One acidic side chain, an aspartate near the C-terminus, stands out in a site otherwise built largely from leucines. The target was a helix-turn-helix protein from Halanaerobium, a fold best known for binding DNA. The binder was a nanobody. Its binding was judged only from how favorable the predicted interfaces looked, so structures and outcomes alike were computed, not measured. Numbering is sequential along each chain.

Target sequence: MSAKLAQKIKRLRKEQNLTQIKLAKKAGIAQSFLSNIENDLQSPSLKNLEKISKALDISLPDLLK

Starting nanobody: QVQLQESGGGVVGPGGSLRLACAFSGRTSSIFVAAWFRQTPGEERDFVAAILLSDGDTSYGDFVEGRFTITRDNAKNTVNLQMNFLKPEDTADYYCAAISIEDPNFSYAYWGQGTQVTVSS

The aspartate is Asp62. Around it lie target residues Leu5, Leu46, Leu49, Leu60, Pro61 and Leu64, with Met1, Ser2, Ser43, Pro44, Ser45, Ser59 and Lys65 in loops. In the starting model, binder Phe32 (CDR1) covered Leu46 and Leu64, and Leu52 (CDR2) covered Leu60. Binder Ser59 (CDR2) sat against Pro61 and Asp62 and hydrogen-bonded to Asp62. From CDR3, Ile99 met Leu64, Ile101 met Leu46, and Phe106 filled a pocket of Leu5, Pro44 and Leu49. Pro104 and Asn105 hydrogen-bonded near the target's N-terminus, while Phe47 (framework) and Tyr108 (CDR3) lay on Lys65.

## Design 1

F32Y/S59Y, in CDR1 and CDR2, was predicted to disfavor complex formation strongly, so the starting design was kept. Phe32 had covered Leu46 and Leu64, and binder Ser59 had bonded to Asp62; neither tyrosine could be placed reliably. The added hydroxyl at 32 and the added bulk at 59 may both have been unwelcome, but the pair does not separate them.

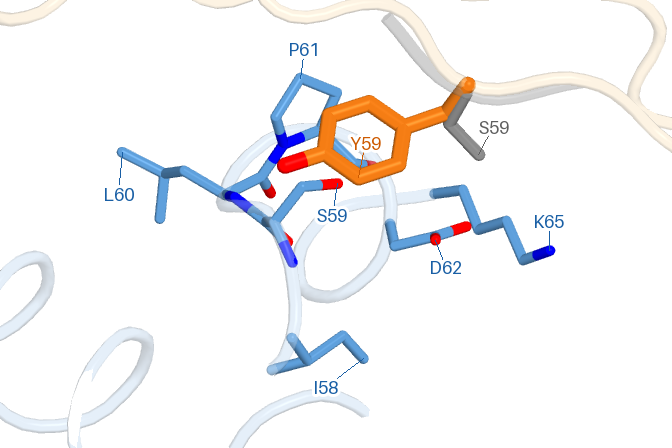
S59Y beside target Leu60, Pro61, Asp62 and Lys65, laid onto the earlier pose, with the old side chain gray, the new one orange and target residues blue. Only one of the repeated predictions is pictured each time, with dashes for its possible hydrogen bonds; only those that persist from model to model count as bonds in the text.

## Design 2

I101M, in CDR3, was predicted to make the binder no more or less sticky toward the target, and it was not carried forward. Ile101 had rested on target Leu46, whereas Met101 made only slight contact there. Both side chains are nonpolar, which may be why the exchange mattered little.

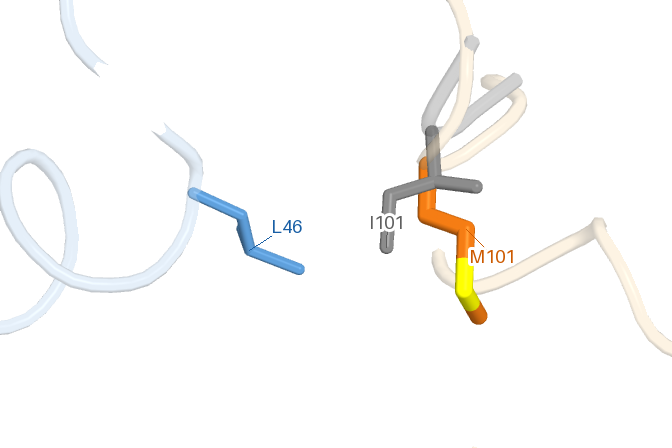
I101M beside target Leu46.

## Design 3

Our model suggested that N105T, in CDR3, did not appreciably affect recognition of the target; the starting design stayed in place. The Asn105 side chain had hydrogen-bonded to the backbone of Met1 and packed against that residue. Thr105 kept the packing without the bond, so that single bond was probably not decisive.

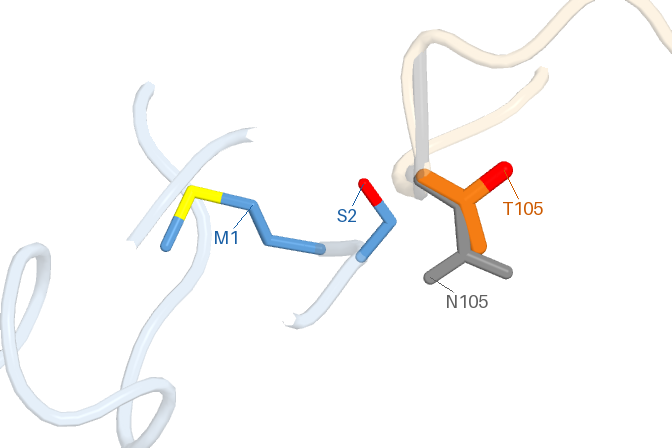
N105T beside target Met1 and Ser2.

## Design 4

Binding-wise, the F106S variant was predicted to be severely impaired, and it was set aside. Phe106, in CDR3, had filled the space between target Leu5, Pro44 and Leu49. Ser106 had no dependable placement; a small polar side chain probably cannot replace a large aromatic one among these nonpolar neighbors.

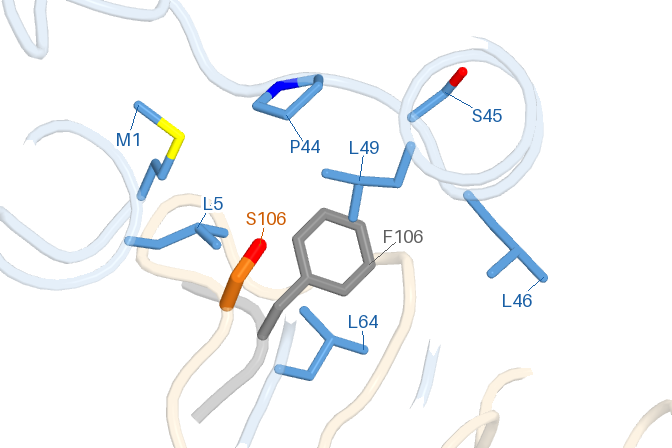
F106S beside target Leu5, Pro44, Leu46, Leu49 and Leu64.

## Design 5

With V33I, in CDR1, binding to the target was predicted to be improved, and this became the best design so far. Val33 had only grazed target Leu64; Ile33 packed against both Leu60 and Leu64. Binder Phe106 also gained contact with Leu64. The extra carbon of isoleucine likely allowed fuller nonpolar contact.

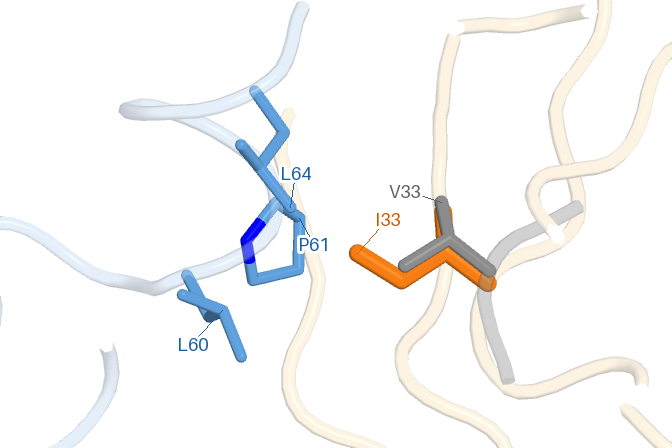
V33I beside target Leu60, Pro61 and Leu64.

## Design 6

N105D, tested on the Ile33 background, was predicted to leave complex formation essentially unaffected, and Asn105 was retained. Asp105 kept the side-chain hydrogen bond to the backbone of target Met1 but lost the packing against it. With N105T, the reverse had happened. Either contact alone thus seemed enough to hold the prediction steady.

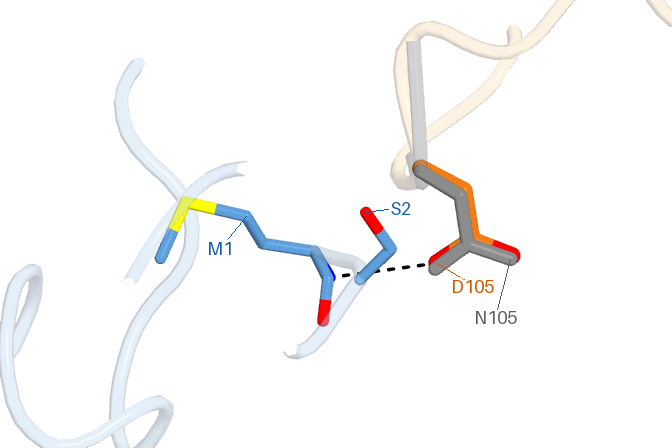
N105D beside target Met1 and Ser2.

## Design 7

N105Q/Y108G, both in CDR3, was predicted to leave the binder much less sticky toward the target, and the best design so far stood. Asn105 had bonded to Met1, while Tyr108 had touched Leu64 and Lys65 only lightly. Neither new residue was confidently positioned. Losing the aromatic ring at 108 may have hurt, but the longer Gln105 could also have contributed.

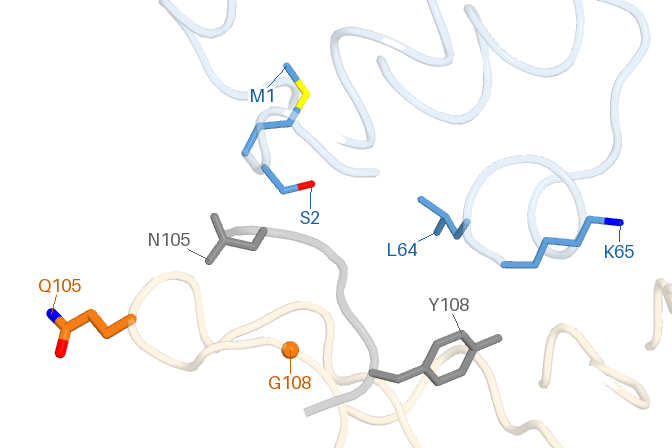
N105Q/Y108G beside target Met1, Ser2, Leu64 and Lys65, laid onto the earlier pose.

## Design 8

Our model suggested that I99F, in CDR3, strongly hindered recognition of the target; Ile99 was kept. That isoleucine had packed against target Leu64, and its replacement could not be placed with confidence. Since phenylalanine is also nonpolar, its larger size is the likelier problem.

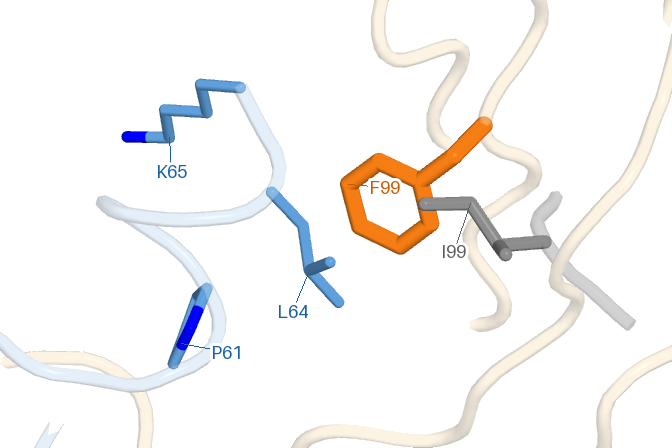
I99F beside target Pro61, Leu64 and Lys65.

## Design 9

Binding-wise, the Y108F variant was predicted to be severely impaired, and Tyr108 was retained. The change removed only a hydroxyl from a CDR3 residue that had lightly touched target Leu64 and Lys65. The model gave no trustworthy position for Phe108, and such slight contacts do not explain so large a loss.

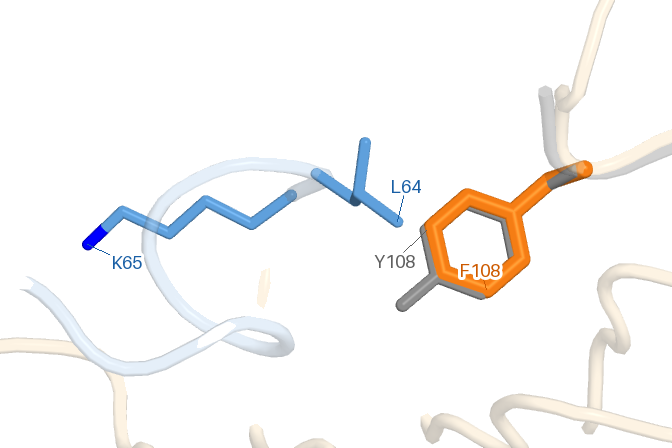
Y108F beside target Leu64 and Lys65, laid onto the earlier pose.

## Design 10

With Y108E, binding of the binder to the target was predicted to be badly compromised, so this change was also dropped. Glutamate could in principle attract Lys65 on the target, yet no reliable contact appeared. The charge may have suited neighboring Leu64 poorly, though Tyr108's light contacts again leave the size of the drop unexplained.

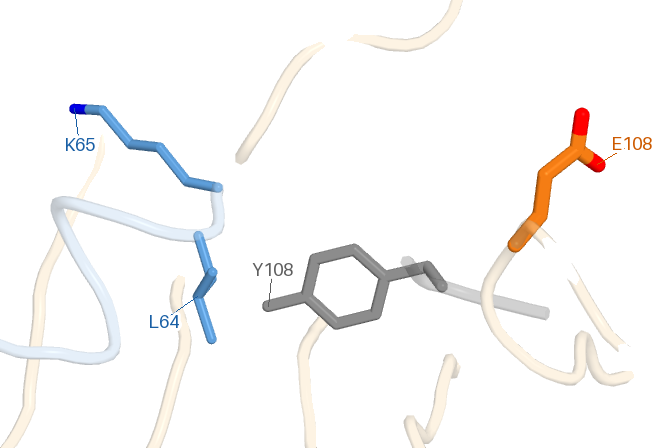
Y108E beside target Leu64 and Lys65, laid onto the earlier pose.

## Design 11

S59G, in CDR2, was predicted to leave complex formation about as favorable as before, and the best design so far did not change. Gly59 lost the hydrogen bond to Asp62 and kept only faint contact with target Ser59, Pro61 and Asp62. Binder Ile33 also lost Leu64, but the backbone of binder Thr58 gained a hydrogen bond to target Ser59, which may have offset part of the loss.

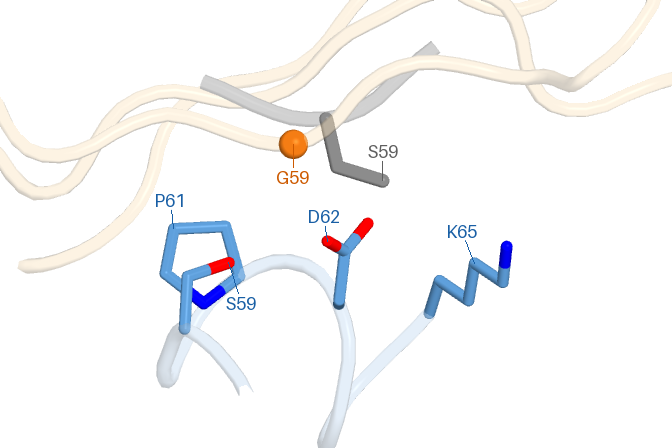
S59G beside target Ser59, Pro61, Asp62 and Lys65.

## Design 12

F106L was predicted to make the binder less sticky toward the target, and Phe106 stayed. In the current best, this ring packed against target Leu49 and Leu64. Leu106 only skimmed those two and Leu5. Leucine is nonpolar too, so its smaller, non-aromatic side chain probably filled the space less well.

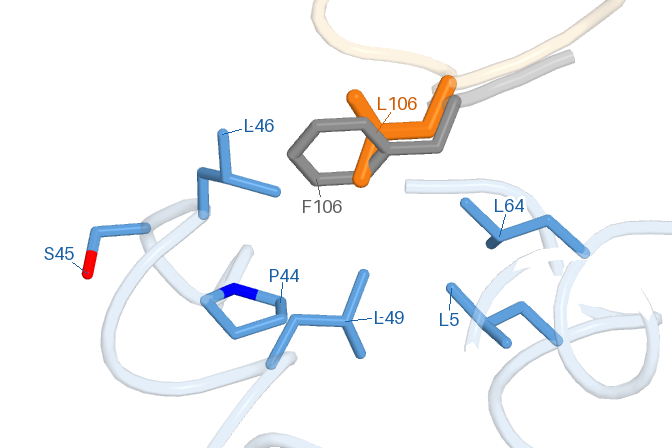
F106L beside target Leu5, Pro44, Leu46, Leu49 and Leu64.

## Design 13

Our model suggested that F106V greatly hindered recognition of the target, and the change was rejected. Phe106's contacts with Leu49 and Leu64 gave way to a valine without a dependable position. Valine is smaller still than leucine, consistent with a need for bulk here.

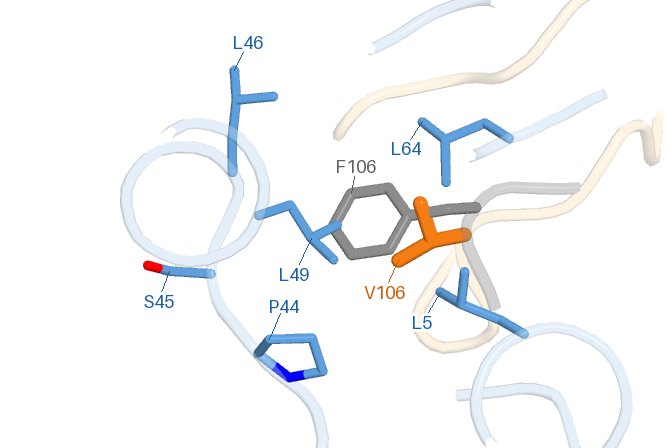
F106V beside target Leu5, Pro44, Leu46, Leu49 and Leu64.

## Design 14

Binding-wise, the N105D/Y108F variant was predicted to be impaired, and neither change was kept. Asp105 lost the bond to Met1 and merely brushed Met1 and Ser2, while Phe108 packed against target Lys65. N105D alone had been nearly neutral and Y108F alone strongly unfavorable, which points toward position 108, but the contacts do not show why the pair fell less far than Y108F alone.

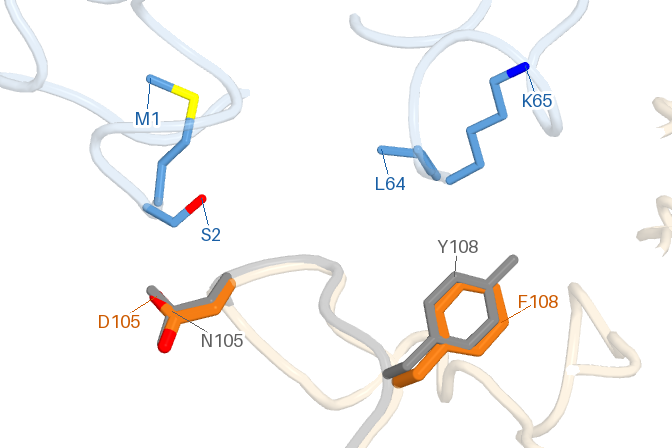
N105D/Y108F beside target Met1, Ser2, Leu64 and Lys65.

## Design 15

With I101E, in CDR3, binding to the target was predicted to be improved, and this variant became the best design so far. Like Ile101, Glu101 packed against target Leu46. A charged residue might seem ill-suited to a leucine, but the carbon part of its side chain can still make nonpolar contact. The listed contact was unchanged, so the source of the gain remains unclear.

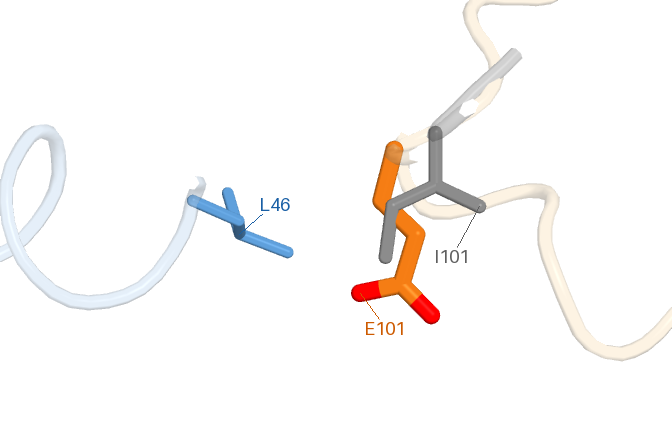
I101E beside target Leu46.

## Design 16

I33M/S59E, in CDR1 and CDR2, was predicted to favor complex formation over the previous best, and both changes were carried forward. Met33 kept Leu60 and Pro61 but lost Leu64. Glu59 still packed against Pro61 and Asp62, now with a salt bridge to target Lys65. That attraction may have outweighed the nearby like charge of Asp62. Phe32 also gained Leu60, and Asn105 bonded to the backbone of Ser2. The two changes were not tested apart, so the gain belongs to the pair.

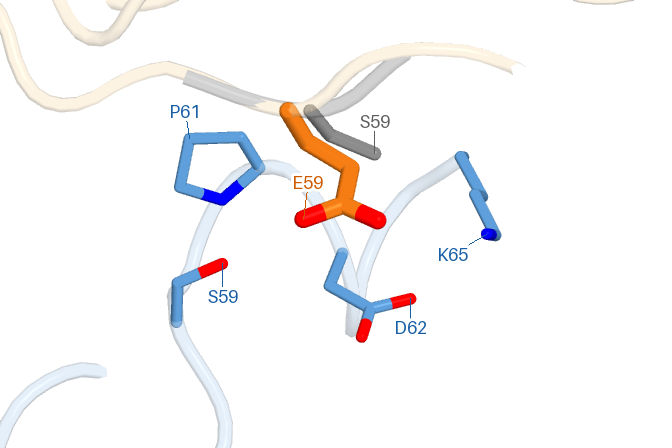
S59E beside target Ser59, Pro61, Asp62 and Lys65.

## Design 17

E101M/P104W, both in CDR3, was predicted to make the binder far less sticky toward the target, and the best design so far was unchanged. Glu101 had packed on Leu46; Pro104 had hydrogen-bonded through its backbone to Met1 and Ser43. Neither replacement was placed with certainty. Tryptophan's bulk may have disturbed the Pro104 contacts, but the shares of the two changes are unknown.

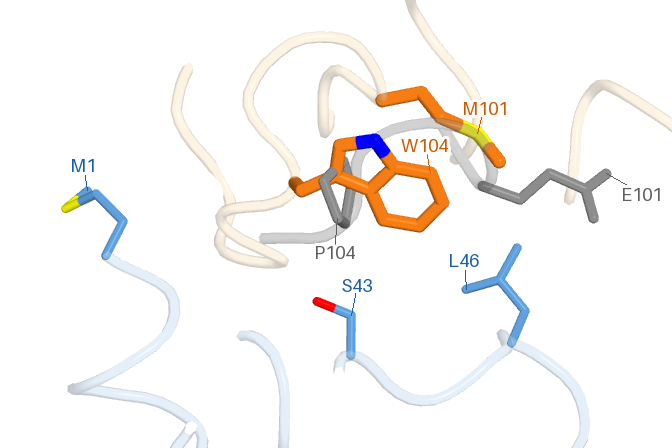
E101M/P104W beside target Met1, Ser43 and Leu46.

## Design 18

Our model suggested that F32Y/L52I, in CDR1 and CDR2, severely hindered recognition of the target, and both original residues were retained. Phe32 had covered Leu46, Leu60 and Leu64, and Leu52 had covered Leu60. Neither new side chain had a reliable pose. A hydroxyl among leucines may be costly, but the reshaped side chain at 52 could equally be responsible.

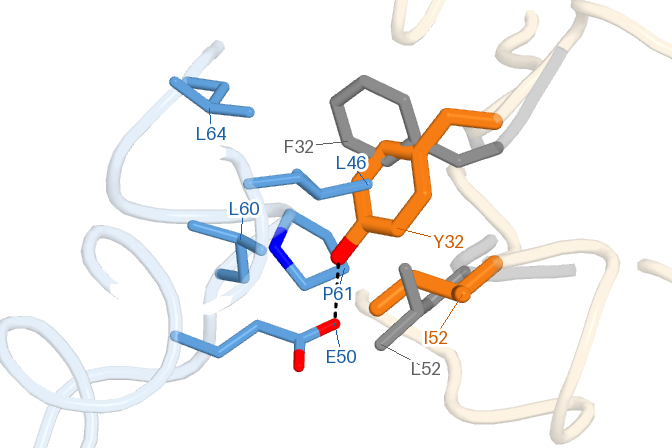
F32Y/L52I beside target Leu46, Leu60, Pro61 and Leu64.

## Final design

The overall best was Design 16, which carried V33M, S59E and I101E relative to the start and was predicted to bind far better than it.

Final nanobody: QVQLQESGGGVVGPGGSLRLACAFSGRTSSIFMAAWFRQTPGEERDFVAAILLSDGDTEYGDFVEGRFTITRDNAKNTVNLQMNFLKPEDTADYYCAAISEEDPNFSYAYWGQGTQVTVSS

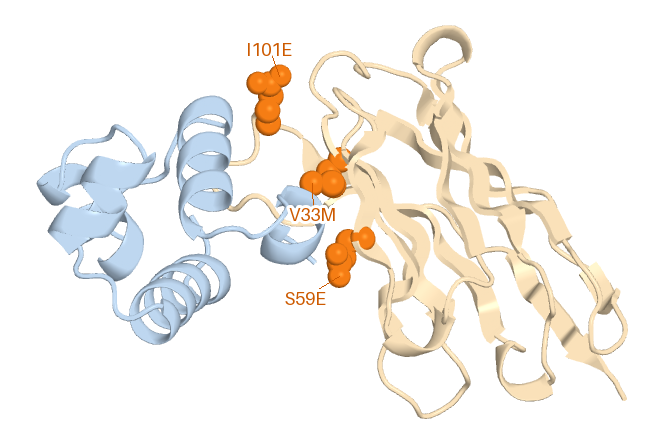
The whole final complex, with the target pale blue, the binder pale orange and the side chains that differ from the start as orange spheres.

## What this target wants from a binder

The predictions favor a nonpolar binder surface over the target's leucines. Phe106 is the clearest case: leucine, valine and serine were each tried alone and each did worse, so a large aromatic side chain is preferred there. At 99, isoleucine is favored over phenylalanine. At 33, isoleucine improved on valine; methionine also suits the site, though it was tested only alongside S59E. Phe32 and Leu52 are best kept, with the caution that their replacements were always tested in pairs.

At the edge of the site, charge can help. Glutamate at 101 was favored over isoleucine while still covering Leu46. Glutamate at 59 can reach Lys65 despite Asp62 nearby, but its benefit was not separated from that of Met33. Glycine at 59 was tolerated, while tyrosine appeared only in a failed pair.

Asn105 tolerated threonine or aspartate singly, so its exact contacts with the N-terminus seem flexible. Tyr108 should be left alone: every change there was predicted to be unfavorable, for reasons its light contacts do not reveal. Pro104 is also prudent to keep, although tryptophan was never tested there by itself.